# Mutating a minibinder against a CSD domain-containing protein

Target, a CSD domain-containing protein: MEEINALIGPSLGKSPTKQPKAKRKPGVVISFDANKGYGFIKGHGRSIFFHINECDEMDTVNIPVGERVSYEVGKDSSGKRCAVNVKSEAKR

Starting binder: SSIEDRLRELVDDLKREIDDSLDAEAAKNGGKLSPETQARIIDANKDKTQESLDRFNAEAEKES

Structure prediction before any mutation:
């Protein structure tokens, strides 16, 4: 069940449109379980689940509660929100 | 705020539910869980967990 995206080039996919307006949101890690590989981020008025597979350029072995992060809101096929592209902002 | 305290309590409860599910499944298999089985259980609890968070977020939004 592999889908091949090599049929027809640019007319099938999105042309080089300007980048979508990705909205990166600030948040704070409120819970993280390194052994099980998931956690929760408190964002602007909303909290969201994240999996360590969505963390980028972060030390996922040791994410302290209170860590400042940025993330994007994604949705799975069932319409449920999850955090994607999670990055630590603590270095700044 | 008391809303933040309630959120942390909810998150702790949700983590405990996931841990209980993992422990229950491990007990069925003689105390062993494959990484694949662990991931499936966590994923199965993800939907319930996010639904609880979404409900809490909506309630908190109306209160503030």
């Amino acid at each position: 069940m592999e889908e091949i995206n090599a049929l027809i080039g640019p007319s099938l996919g999105k042309s080089p449109t300007k980048q979508p307006k990705a909205k990166r949101k600030p948040g704070v890690v409120i819970s993280f379980d390194a052994n099980k590989g998931y956690g929760f981020i408190k964002g602007h008025g909303r909290s969201i689940f994240f999996h360590i597979n969505e963390c980028d350029e972060m030390d996922t072995v040791n994410i302290p509660v209170g860590e400042r992060v940025s993330y994007e809101v994604g949705k799975d096929s069932s319409g449920k929100r999850c955090a994607v592209n999670v990055k630590s902002e603590a270095k700044r | 705020s008391s809303i933040e305290d309630r959120l942390r309590e909810l998150v702790d409860d949700l983590k405990r539910e996931i841990d209980d599910s993992l422990d229950a499944e491990a007990a069925k298999n003689g105390g062993k869980l494959s990484p694949e089985t662990q991931a499936r259980i966590i994923d199965a609890n993800k939907d319930k967990t996010q639904e609880s968070l979404d409900r809490f977020n909506a309630e908190a939004e109306k209160e503030s």

All structures and binding outcomes here are computed predictions, untested by experiment.

## Both binder helices and the target's aromatic face

Is Q38E + L53V likely to harm the starting binder's binding?

Result: Yes, it is predicted to be harmful. Both positions lie on binder helix 2, where Q38 grazes target N35 and K36, and L53 rests on target F40. The design cannot be placed reliably on the target. Valine may be too short to reach the ring, though its effect cannot be separated from that of Q38E. The starting binder remains the current lead.

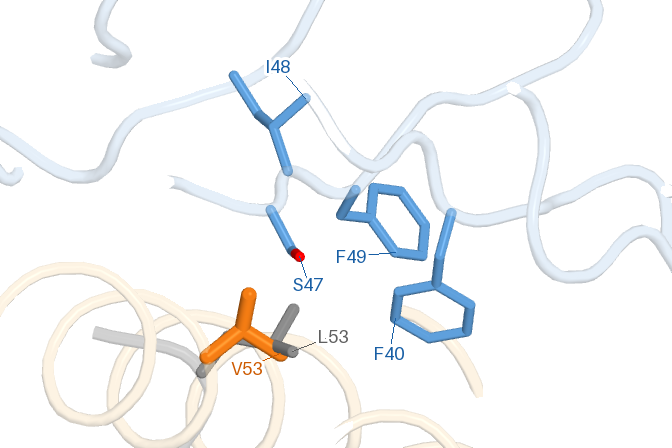
L53V overlaid on the earlier pose near target F40, S47, I48 and F49, with the old side chain gray, the new one orange and target residues blue. Here and below, any dashes link polar atoms that lie close in one sampled model; only those that persist from model to model count as bonds in the text.

How does E4Q + L7Y + K15F look for binding?

Result: Poor; predicted binding deteriorates. On the current lead's helix 1, E4 touches target K42, L7 lies against target I30, K42 and S47, and K15 hydrogen-bonds to target S31 beside target Y38. The design has no dependable pose, perhaps because the new rings are too bulky for these sites.

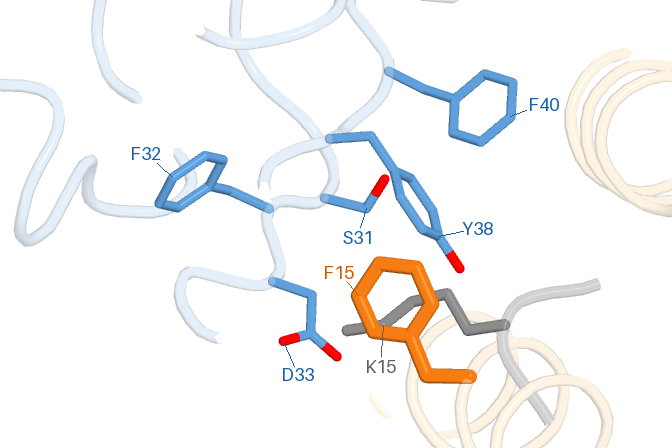
K15F beside target S31, D33, Y38 and F40.

If L22K + T49W + L53W is introduced, what happens to binding?

Result: Predicted binding decreases. In the current lead, L22 meets target K36, while T49 and L53 both touch target F40. No clear binding mode emerges afterward. The tryptophans may crowd that ring, and the new lysine may repel target K36.

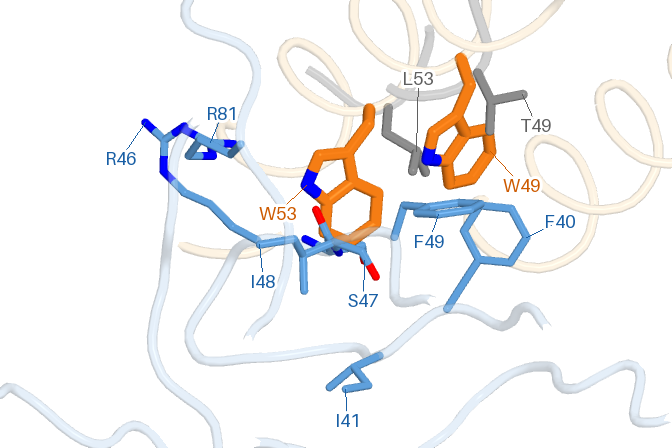
T49W and L53W overlaid on the earlier pose around target F40, I48 and F49.

Does D43L + D47G + A58E hurt binding?

Result: No, it is predicted to help greatly, and this design becomes the current lead. On helix 2, D43 has no steady partner, whereas L43 packs against target H51. D47 sits against target K80 but also near the like-charged target D76; G47 only brushes them. Position 58 stays off the interface. Elsewhere, binder L14 and K15 gain contact with target F40, and K46 gains target C82 while losing its salt bridge to target D76. Added nonpolar packing and reduced repulsion plausibly contribute, but neither is isolated.

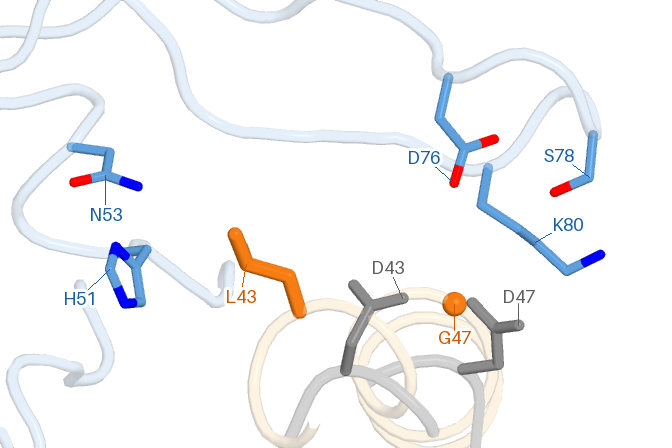
D43L and D47G near target H51, D76 and K80.

## Around target F40, Y38 and F49

Imagine a design differing from the current lead only by L14I + L22I. How does its affinity compare?

Result: Its predicted affinity is far lower. These helix 1 positions keep their partners, target F40 and K36 respectively, while binder Q38 loses a hydrogen bond to the backbone of target N35. The contacts do not readily explain so large a drop. Isoleucine branches closer to the backbone than leucine and may fit this helix less well.

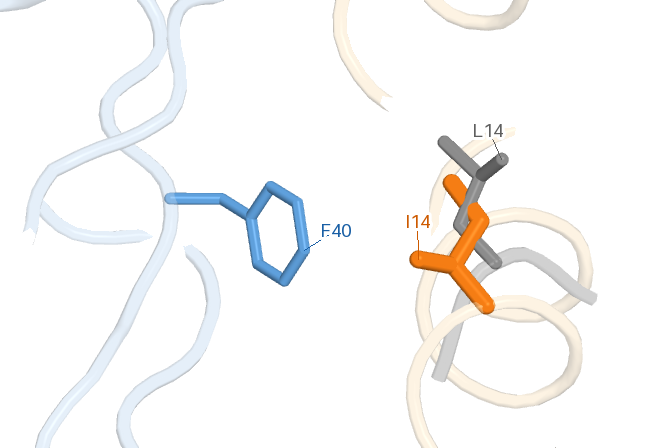
L14I beside target F40.

Is K15M + N57D likely to be harmful to binding?

Result: No, it is predicted to be beneficial, and both mutations join the current lead. M15 gives up lysine's hydrogen bond to target S31 but stays against target Y38 and F40. D57, like N57, touches target R46 and hydrogen-bonds to the backbone of target S47. A flexible, uncharged methionine may suit the aromatic rings better, and aspartate may complement the arginine's charge. Either could account for the gain.

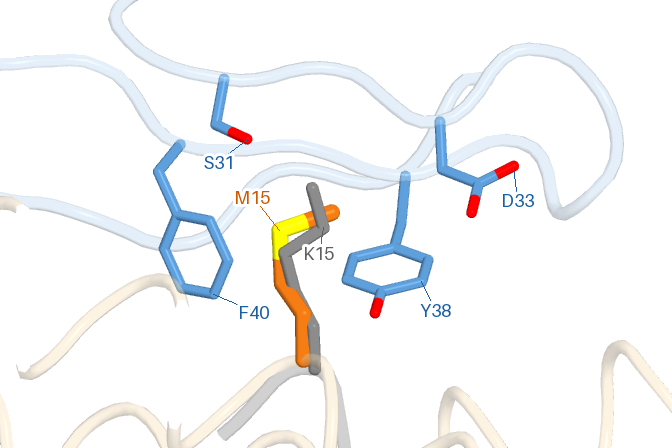
K15M near target S31, Y38 and F40.

How does L14H + E58V look for binding?

Result: Very poor; modelled binding deteriorates sharply. L14 lies against target F40, while E58 has no lasting target contact. The design yields no trustworthy pose. Placing polar histidine at a nonpolar contact is the likelier cause, although valine could also weaken helix 2.

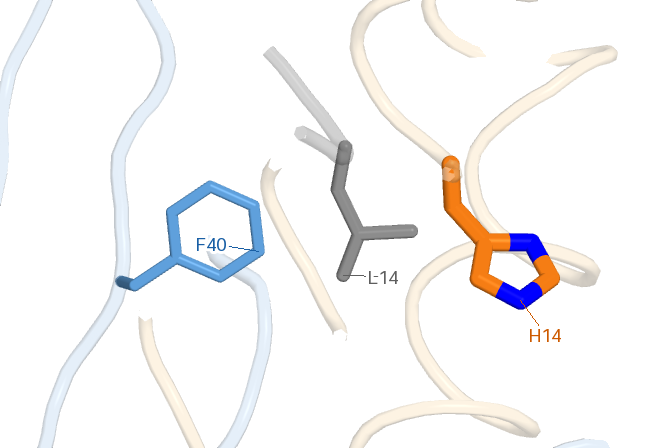
L14H overlaid on the earlier pose beside target F40.

What happens to binding when I18Y + K46F + L53I is introduced?

Result: Predicted binding decreases steeply. In the current lead, I18 touches target Y38, and L53 nestles against target F40, S47 and I48. K46 lies along target F49 and C82 and again forms a salt bridge with target D76. The design's placement is uncertain, so crowding by the new rings and a poorer fit at position 53 are only possibilities.

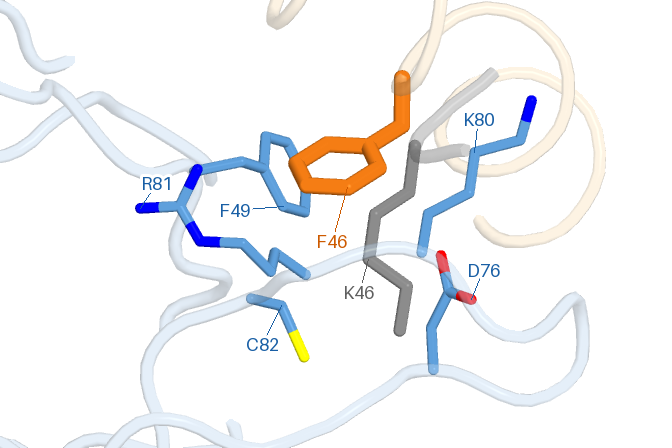
K46F near target F49, D76 and C82.

## The flanks at target N35, I30 and H51

Does P35K + Q38M hurt binding?

Result: No, predicted binding is essentially unchanged, and the mutations are not carried forward. Binder position 35 has no steady target contact before or after. M38 trades glutamine's hydrogen bond to the target N35 backbone for packing against target K36, which suggests that this bond is replaceable.

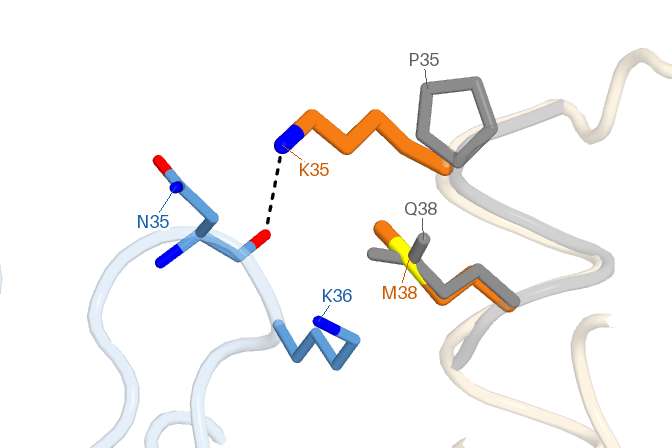
P35K and Q38M with target N35 and K36.

Suppose the current lead changes only by L7I + Q38T. How does its affinity compare?

Result: Expected affinity is much lower. Beforehand, L7 sits against target I30 and K42, and Q38 reaches the backbone of target N35; afterward, no convincing pose is found. Since the Q38M design tolerates losing that hydrogen bond, shape may matter more. Both new residues branch near the backbone, which can disturb helical packing.

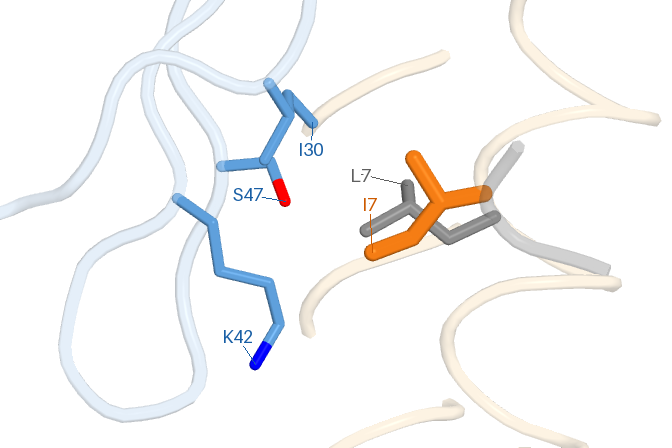
L7I overlaid on the earlier pose near target I30, K42 and S47.

Is L43K + K46A likely to harm binding?

Result: Yes, it is predicted to be harmful. K43 still touches target H51 but brings a charge to a site that leucine fills with nonpolar surface. A46 keeps target F49 while losing target C82 and the salt bridge to target D76, and binder L53 loses target I48. Thinner packing and altered charges may both contribute.

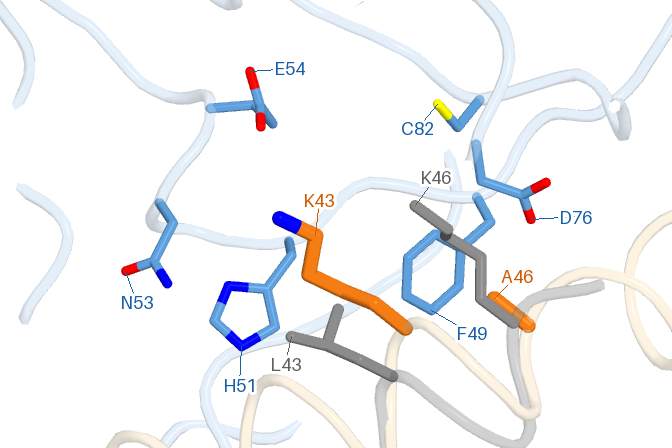
L43K and K46A near target F49, H51, D76 and C82.

How does V11I + A39D look for binding?

Result: Promising; predicted binding improves, making this design the current lead. On helix 1, the larger I11 keeps target F40 and also reaches target I30, which binder L7 no longer touches. On helix 2, A39 scarcely reaches target H51, whereas D39 hydrogen-bonds to it. Fuller nonpolar packing and a polar partner for the histidine are both plausible reasons.

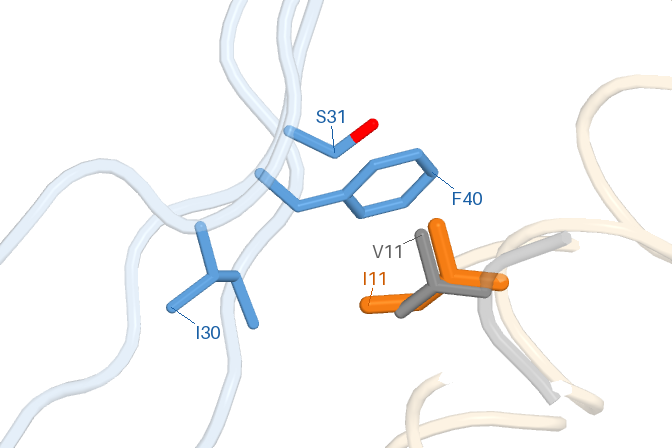
V11I beside target I30, S31 and F40.

## Helix 2 along target R46 to H51

If D19S + K46M + D57S is introduced, what happens to binding?

Result: Computed binding decreases greatly. On helix 1, S19 loses aspartate's salt bridge to target K36, although it also removes a like charge near target D33. S57 still touches target R46 but lacks the negative charge and the hydrogen bond to the target S47 backbone. M46 keeps target F49 and adds target C82, so removing the acids beside basic target residues seems the likelier cause.

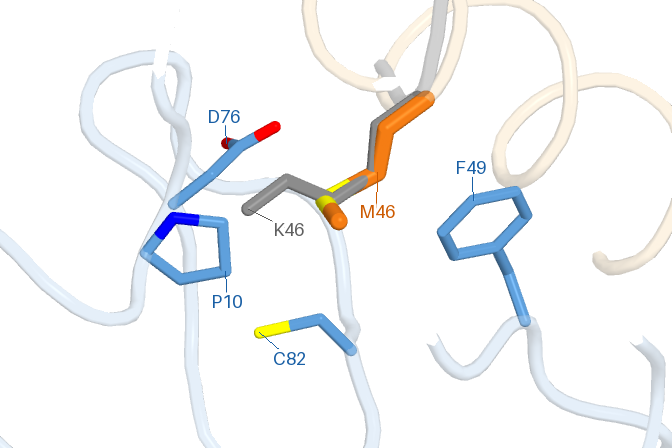
K46M near target F49, D76 and C82, with the old binder overlaid on the new pose.

Does L43H + L53N hurt binding?

Result: Yes, it is predicted to hurt badly. In the current lead, L43 covers target H51, and L53 fits against target F40, S47 and I48. The design has no well-defined position on the target. Both mutations replace leucine with a more polar side chain, which is probably costlier to bury.

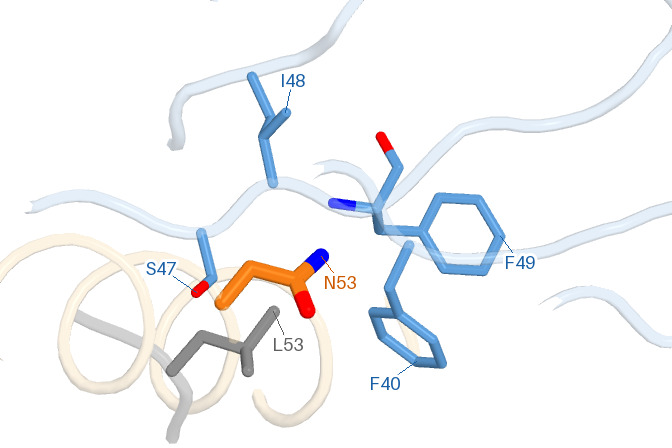
L53N overlaid on the earlier pose near target F40, S47 and I48.

Imagine the current lead with only D39L + Q50L + L53Q added. How does its affinity compare?

Result: Modelled affinity is far lower. D39 hydrogen-bonds to target H51, and Q50 to the backbone of target S47 and F49 while touching target I48 and R81. Leucine side chains cannot make such bonds, and Q53 would put a polar group by target F40. Polar and nonpolar roles may thus be mismatched, though there is no reliable pose to confirm it.

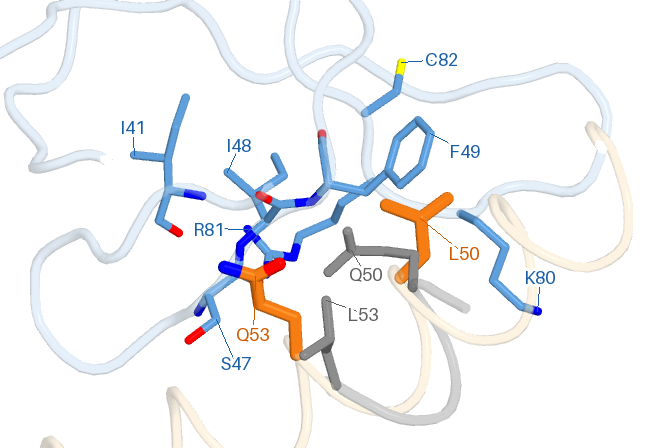
Q50L and L53Q overlaid on the earlier pose near target S47, I48, F49 and R81.

Is Q38Y + I42Y + D57S likely to be harmful to binding?

Result: Yes, it is predicted to be very harmful. In the current lead, I42 sits among target K36, Y38 and F49, while Q38 and D57 bond to the target backbone at N35 and S47 respectively. The design finds no dependable pose. Tyrosine may overfill the I42 site, and D57S again appears in a much weaker design, though never alone.

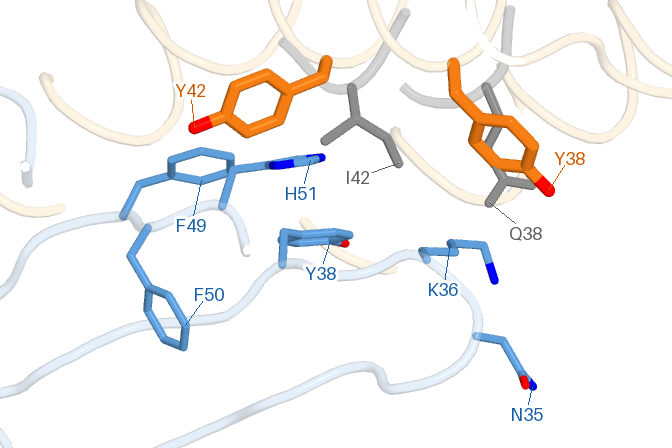
Q38Y and I42Y overlaid on the earlier pose near target N35, K36, Y38 and F49.

## The whole interface

The best design carries V11I + K15M + A39D + D43L + D47G + N57D + A58E. Its modelled interface is confident, and it is predicted to bind far better than the starting binder.

Its sequence: SSIEDRLRELIDDLMREIDDSLDAEAAKNGGKLSPETQDRIILANKGKTQESLDRFDEEAEKES

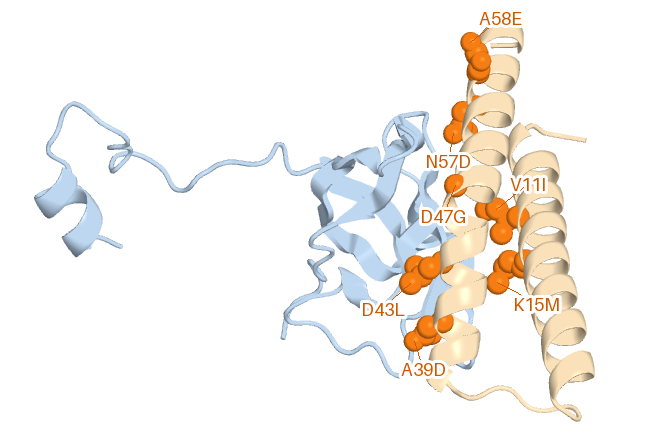
The final complex, with the target pale blue, the binder pale orange and side chains that differ from the start as orange spheres.

The predictions favor medium-sized nonpolar side chains over the target's aromatic face. Binder I11, M15 and L53, together with T49, cover target F40, while M15, I18 and I42 meet target Y38. Leucine is favored at binder positions 7, 14 and 22, and at 43 against target H51. Binder K46 lays its long side chain along target F49.

Around this core, they favor matched polar partners: binder Q50 and D57 for the target backbone, D39 for target H51, and acidic D19, D54 and E61 for target K36, R81 and R46 respectively. Binder position 38 appears to accept glutamine or methionine.

The predictions argue against an acid at binder position 47 beside target D76, new aromatic bulk in the core, replacing L53, and removing the acids at 19 and 57. Even swaps from leucine to isoleucine occur only in designs predicted to be much weaker. Because every design combines mutations, these preferences for individual positions remain inferences.